Mutating a minibinder against a VOC domain-containing protein

The binder covers a surface of its target, a VOC domain-containing protein, made of strands and adjoining loops, where aromatic side chains lie among charged ones. The binder is a 69-residue minibinder that meets this surface with strands, loops and a helix.

Target sequence: MREDGKIDYVEFPGGDMAATKAFYGQAFGWTFQDYGPDYQAFNEGLDGGFHADAAEAAPQPLVILYAHDLEAMEGKVRAAGGTIVRPIFAFPGGRRFHFRDPAGNELAVWSEG

Starting binder sequence: QEVREIHVPVKDKNGEHTYVWIFEKEGDEVTFLSVRYADDPEPLPVRGNRPFKKLYDRAEAKLMEIVAQ

The two are predicted to dock like this:
């Protein structure tokens, strides 16, 4: 069951996607679900994915939190001293935003609707 | 090399709308290309959270029924 503010998903830049899949498969036995040329998904203790979207600026792992009310959570992030670096956008099945915490880490928060 | 458009209507908090899933068929191989709203030509971002997976699986299942005929 998803709870507000909890870690729910992780997303990595994929780089050379074939090489990345081979590495995690060989080293850790990971398997993947193929969602097109730009996305490989996995469920290896925590749901996650590798993306090959060249428009993504951060070449680092992205921890993704959950919230039922994304607009309310965006407000809480700002009030606590975070910065919104990518405003709420939609994707099939949900919406999310990206923020930077006071330490400079980039994270995201997602919701079904 | 044949492009297939699979329409998947959904109902969510924002009402009813239809996703259009774009696949390419090349012989027996099917490749997912993109997804958009039916009334917006702009491709949507692809993010593999569980609800996306469920919608993708619906689109893929519809496609497989068509190509199996």
């Amino acid at each position: 069951m998803r709870e507000d503010g909890k870690i729910d998903y992780v997303e990595f830049p994929g780089g050379d996607m074939a090489a990345t899949k081979a590495f995690y498969g060989q080293a850790f036995g990971w398997t993947f679900q193929d969602y097109g040329p730009d996305y490989q998904a996995f469920n290896e203790g925590l749901d996650g994915g590798f993306h090959a979207d060249a428009a993504e600026a951060a070449p680092q792992p992205l921890v993704i939190l959950y919230a039922h009310d994304l607009e309310a959570m965006e407000g809480k992030v700002r009030a606590a001293g975070g910065t919104i670096v990518r405003p709420i956008f939609a994707f099939p099945g949900g919406r999310r935003f990206h923020f930077r915490d006071p330490a400079g880490n980039e994270l995201a928060v997602w919701s079904e609707g | 090399q044949e492009v297939r458009e699979i329409h998947v209507p959904v109902k969510d908090k924002n009402g009813e709308h239809t996703y259009v899933w774009i696949f390419e068929k090349e012989g027996d191989e099917v490749t997912f290309l993109s997804v958009r709203y039916a009334d917006d030509p702009e491709p949507l971002p692809v993010r593999g959270n569980r609800p996306f997976k469920k919608l993708y699986d619906r689109a893929e299942a519809k496609l497989m029924e068509i190509v199996a005929q």

At the start, binder Y19, W21, V35, L44, F52 and L55 gather around target P92, while binder F32, F52, K53 and Y56 lie against target Y35. Each design below mutates the parent sequence, meaning the best binder so far. All structures and changes in binding are computed from modelled interfaces, and none is measured.

Does the design with P51->N and Y56->V gain or lose affinity for the target?

Prediction: Neither; affinity is about the same, and the parent sequence stays. In the parent's helix, P51 touches target G93 and W110, and Y56 touches target Y35. The design cannot be placed reliably, so contacts do not explain why the pair is tolerated.

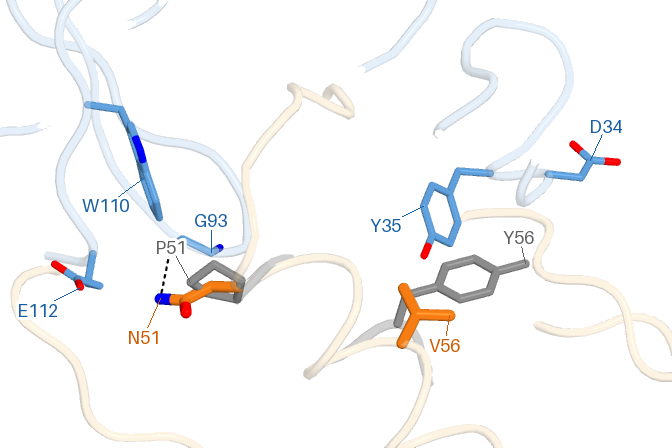
P51->N and Y56->V near target Y35, G93 and W110, with old side chains gray, new ones orange and target residues blue. Dashes in these pictures mark polar contacts in a single prediction; some don't hold up in repeat predictions, and the text doesn't count them.

Evaluate R47->E with L55->S: better binder, worse binder, or equivalent?

Prediction: A worse binder. Binder loop residue R47 forms a salt bridge with target E56 and lies against F91 and R96, though close to the positive charges of target R86 and R96. The new contacts are uncertain. Reversing the charge might ease repulsion, but it gives up the bridge, and serine at 55 offers target P92 less nonpolar surface.

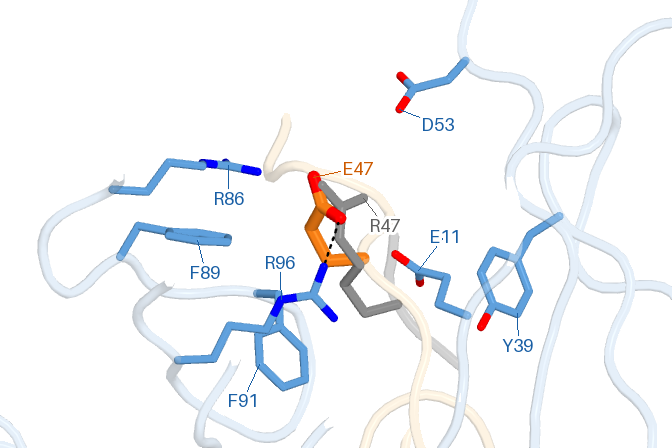
R47->E among target R86, F91 and R96.

Is R50->Y with L55->F a good or bad idea for binding?

Prediction: A bad idea; binding drops. Binder R50, in the helix, pairs with target D47 while sitting near the like charge of target R2. No dependable pose emerges, but tyrosine cannot keep that salt bridge, and phenylalanine may fit target P92 less well than leucine.

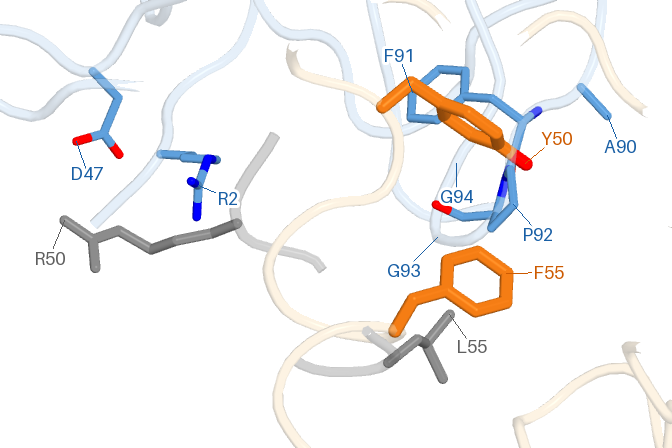
R50->Y and L55->F, laid onto the parent's pose, near target R2, D47 and P92.

What would you expect if L55->P and D57->A were applied to the binder?

Prediction: Expect weaker binding. Both sit in the helix, where D57 has no steady target contact. The design's placement is unresolved, but proline lacks a backbone amide hydrogen and may distort the helix where L55 meets target P92.

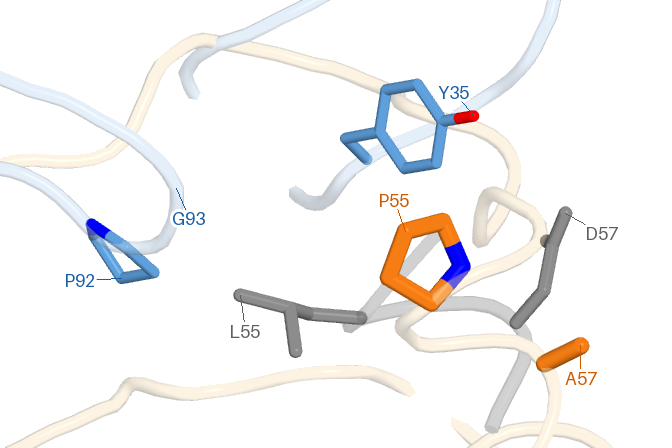
L55->P and D57->A, laid onto the parent's pose, near target Y35, P92 and G93.

Suppose F32->L and R47->F were present. Would this be a poorer binder?

Prediction: No, a far better one, and it becomes the parent sequence. F47 gives up arginine's salt bridge, keeps target F91 and R96, and adds target Y9, I64 and W110. On its strand, L32 keeps target Y35 but loses G36. Elsewhere, binder Y19 gains a hydrogen bond to the target G93 backbone, L44 reaches target A90, and N49 leaves target W110. A neutral ring plausibly suits this largely aromatic pocket better than a positive charge beside R96, though the two mutations are not tested apart.

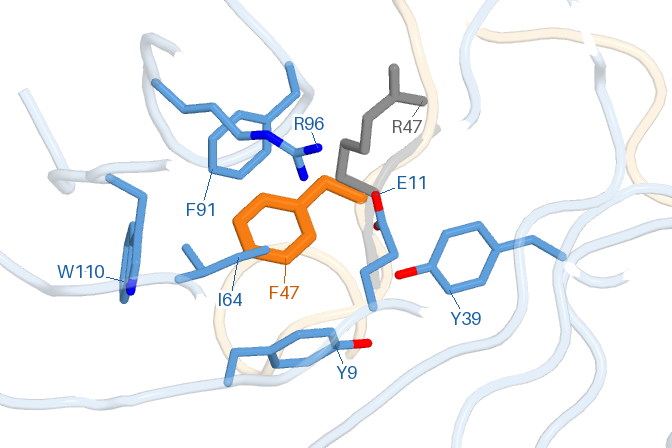
R47->F among target Y9, I64, F91, R96 and W110.

Does the design with V35->E, V46->I and R50->M gain or lose affinity?

Prediction: It loses a great deal. In the parent, strand residue V35 touches target P92, loop residue V46 touches target Y39, and R50 pairs with target D47. A charge beside P92 or the missing salt bridge could be costly, but there is no trustworthy pose to decide.

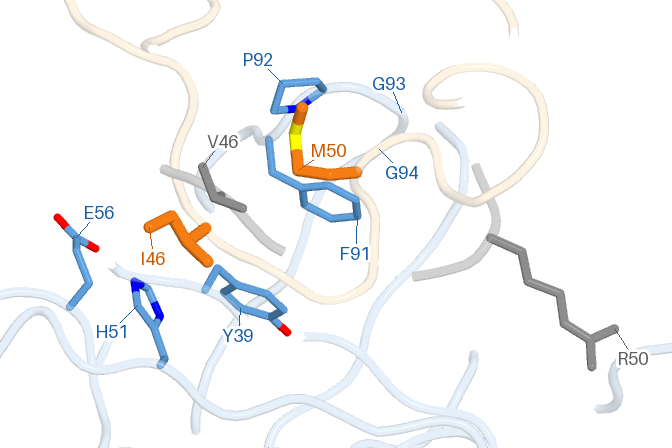
R50->M and V46->I, laid onto the parent's pose, with target Y39, F91 and P92.

Evaluate F47->N with F52->L: better, worse, or equivalent?

Prediction: A far worse binder. The ring in the pocket is gone, as is the helix ring touching target Y35 and P92. The new arrangement is uncertain, but both smaller side chains probably cover less nonpolar surface.

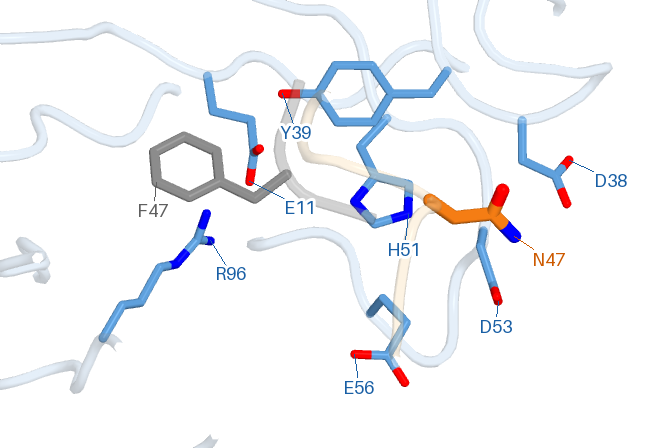
F47->N, laid onto the parent's pose, near target E11, Y39 and R96.

How about N49->W with Y56->R: good or bad for binding?

Prediction: Bad; binding drops sharply. Binder loop residue N49 rests against target Y9 and F91, where tryptophan may be too bulky, and arginine puts a charge where Y56 meets target Y35. With no settled pose, both explanations are tentative.

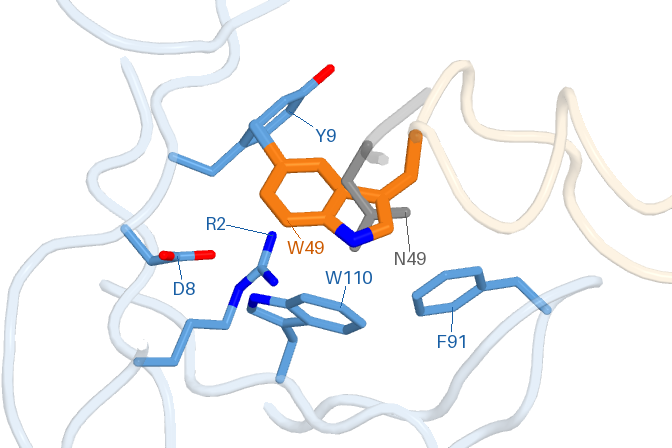
N49->W near target Y9, F91 and W110.

What would you expect from N49->D and Y56->D?

Prediction: Expect much weaker binding. Both mutations put negative charges at positions that lie against target aromatic rings in the parent. Stripping water from a carboxylate is costly, which may matter here, although the new contacts cannot be assigned.

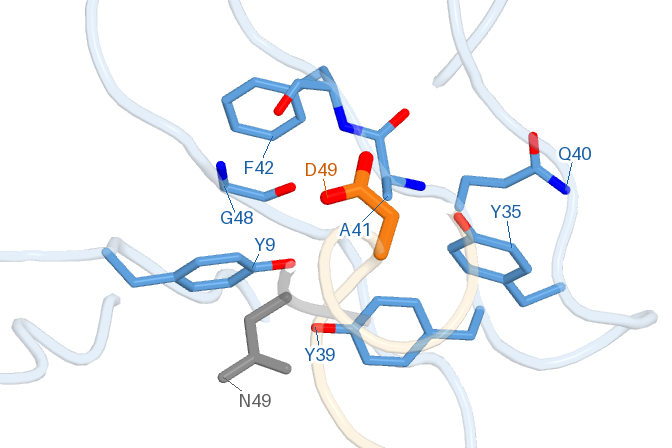
N49->D, laid onto the parent's pose, near target Y9, Y35 and Y39.

Suppose L32->F and F47->P were present. Would the binder become poorer?

Prediction: Yes, far poorer. P47 retains target F91 and R96 but misses Y9, I64 and W110, and F32 touches target G36 in place of Y35. Binder L44, V46 and N49 also lose contacts. New hydrogen bonds, from the binder G48 backbone to target E11 and from N49 to target R96, apparently cannot make up for the lost packing.

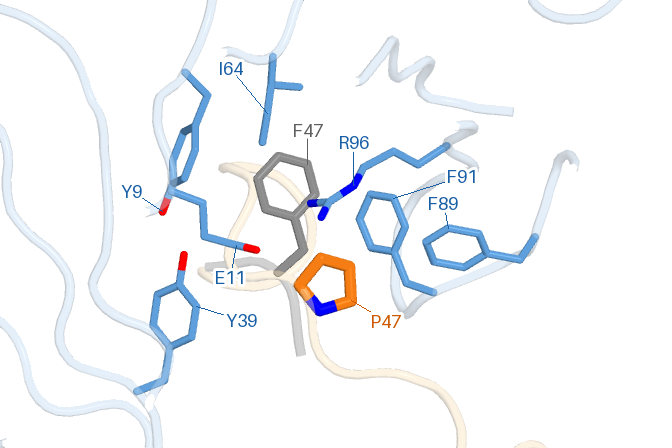
F47->P among target Y9, I64, F91 and R96.

Does the design with N14->D and F47->Y gain or lose affinity?

Prediction: It loses heavily. Binder loop residue N14 only grazes target G113, while F47 sits in the pocket. The design has no reliable placement. The pocket may not accommodate a hydroxyl, but the new charge at 14 could also contribute.

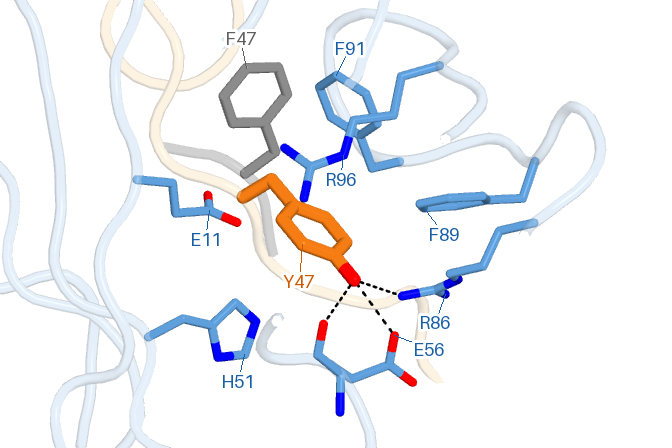
F47->Y near target E11, F91 and R96.

Evaluate N14->R, Y37->F and G48->A together: better, worse, or equivalent?

Prediction: A better binder, and the new parent sequence. In the loop, A48 keeps the backbone hydrogen bond to target Y9, loses the one to Y39, and now nestles against target Y35 and Y39. R14 lies along target R95 and G113 despite the like charge of R95, and strand residue F37 touches target A90 as tyrosine did. Added packing may explain the gain, but no single mutation can be credited.

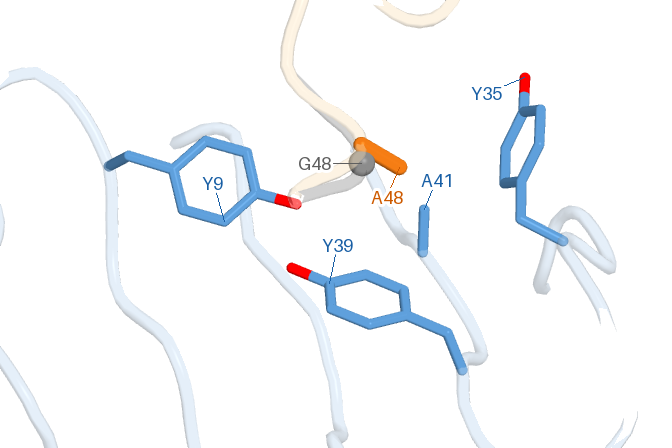
G48->A among target Y9, Y35, Y39 and A41.

Is P45->I with F52->H a good or bad idea for binding?

Prediction: A bad idea; binding falls steeply. In the parent, P45 touches target F89 and may stiffen the binder loop, while F52 spans target Y35 and P92. The new geometry is unclear, but a looser loop or a more polar ring could each hurt.

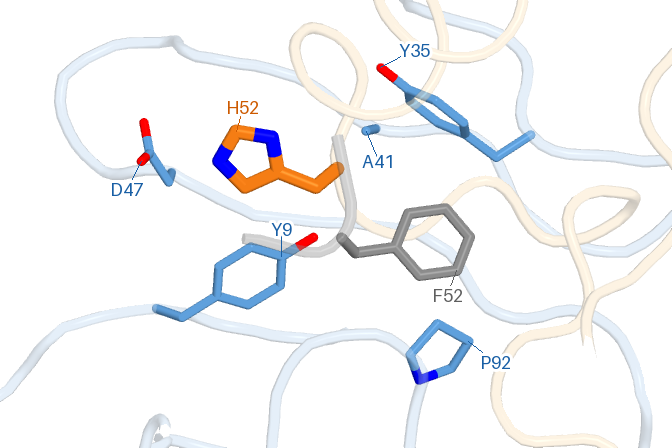
F52->H, laid onto the parent's pose, near target Y9, Y35 and P92.

What would you expect if Y19->W, N49->V and P51->Q were applied?

Prediction: Expect far weaker binding. On its strand, W19 still touches target P92 but loses the hydrogen bond to the G93 backbone. Q51 keeps target G93 and loses W110, and binder L44 leaves target A90. V49 adds target W110 to Y9 and F91, which seemingly does not offset those losses.

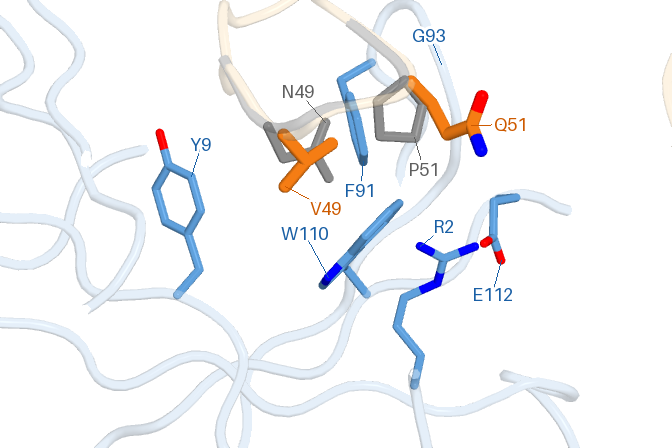
N49->V and P51->Q near target Y9, F91, G93 and W110.

Suppose F47->V and A48->G were present. Would this be a poorer binder?

Prediction: Yes, a much poorer one. V47 reaches only target F91 and R96, suggesting it is too short for the pocket. G48 makes backbone hydrogen bonds to target E11 and Y39 instead of Y9, and loses alanine's packing. Binder L32 and L55 also part from target Y35 and P92, respectively.

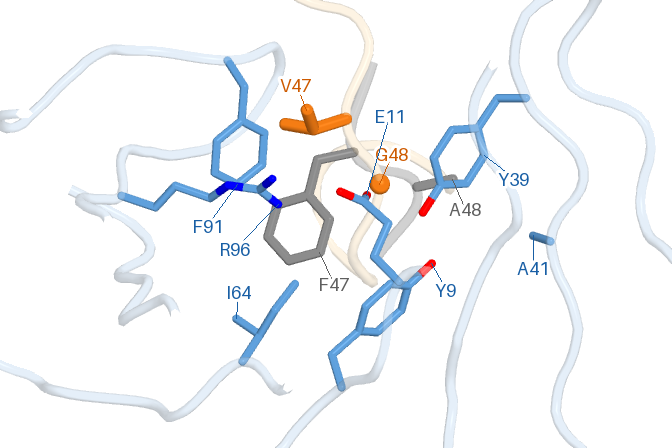
F47->V and A48->G among target Y9, E11, Y39, F91 and R96.

Does the design with R14->E, V35->T and L44->M gain or lose affinity?

Prediction: It loses much of its affinity. E14 lets go of target R95 and G113, T35 keeps target P92, and loop residue M44 adds target F91 to A90 and P92. Binder N49 trades target F91 for W110. These modest shifts do not clearly explain so large a drop.

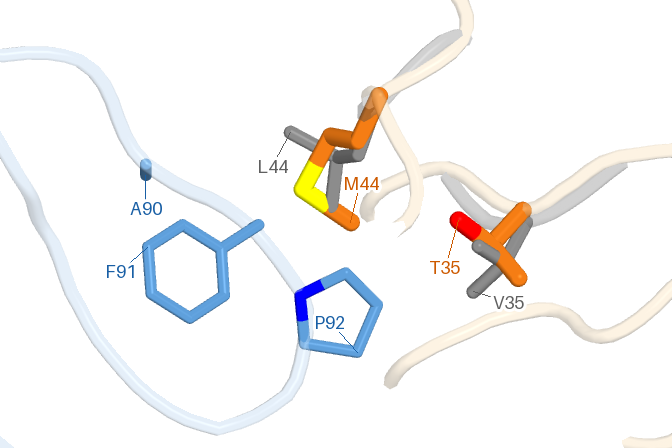
L44->M and V35->T beside target A90, F91 and P92.

Evaluate F47->S with L55->P: better, worse, or equivalent?

Prediction: A far worse binder. Its contacts cannot be established, but serine is probably too small and polar to replace the ring in the pocket, and proline may disturb the helix beside target P92.

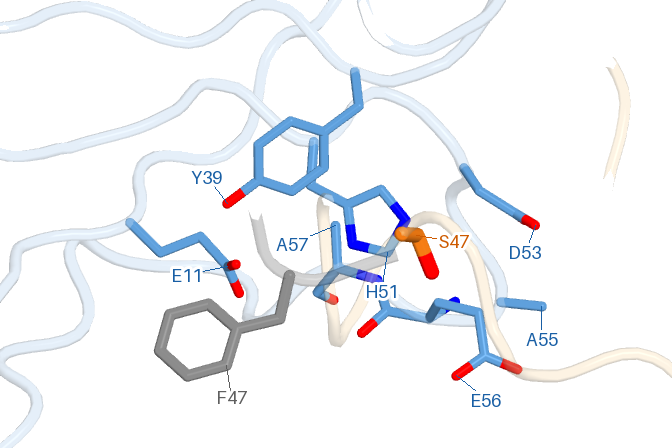
F47->S, laid onto the parent's pose, near target E11, Y39 and E56.

How about N49->T with R50->E: good or bad for binding?

Prediction: Good; affinity rises, and this becomes the parent sequence. E50 forms a salt bridge with target R2, where R50 faced a like charge. T49 keeps target F91 and exchanges Y9 for W110. Turning repulsion into attraction is a plausible reason, though threonine's share cannot be separated.

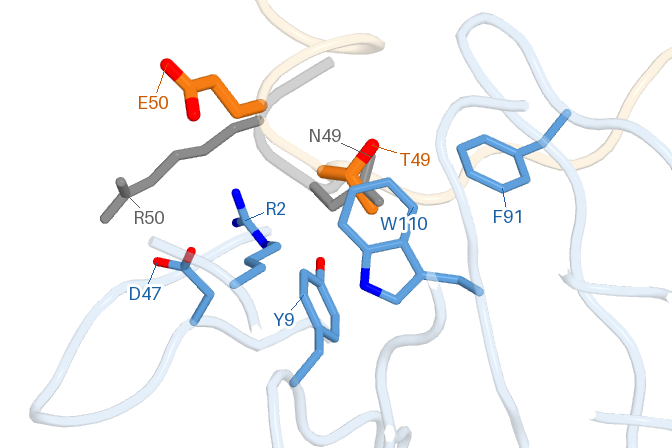
N49->T and R50->E near target R2, Y9, F91 and W110.

That design is the best overall, predicted to bind far better than the start, with a confidently modelled interface. It carries N14->R, F32->L, Y37->F, R47->F, G48->A, N49->T and R50->E.

Final binder sequence: QEVREIHVPVKDKRGEHTYVWIFEKEGDEVTLLSVRFADDPEPLPVFATEPFKKLYDRAEAKLMEIVAQ

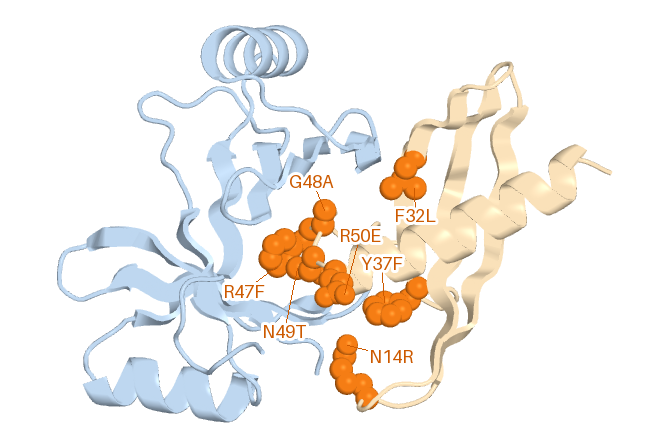
The final complex, with the target pale blue, the binder pale orange and side chains that differ from the start as orange spheres.

Because the mutations come in groups, preferences at single positions are inferences. The predictions favor a binder loop with phenylalanine at 47, in the pocket of target Y9, I64, F91, R96 and W110. Next to it they favor alanine at 48 against target Y35 and Y39, a small neutral polar residue at 49, and a negative charge at 50 facing target R2. Around target P92 they favor keeping binder V35, L44, F52 and L55 nonpolar, along with Y19 and its hydrogen bond to target G93. Binder L32 and F52 help cover target Y35, and R14 extends the interface to target R95.

The predictions disfavor designs with small, polar or charged residues at binder position 47, even tyrosine, and those with tryptophan, aspartate or valine at 49. Designs that replace F52 or L55, or make position 35 polar, also fare worse, and extra hydrogen bonds do not appear to compensate for an underfilled pocket.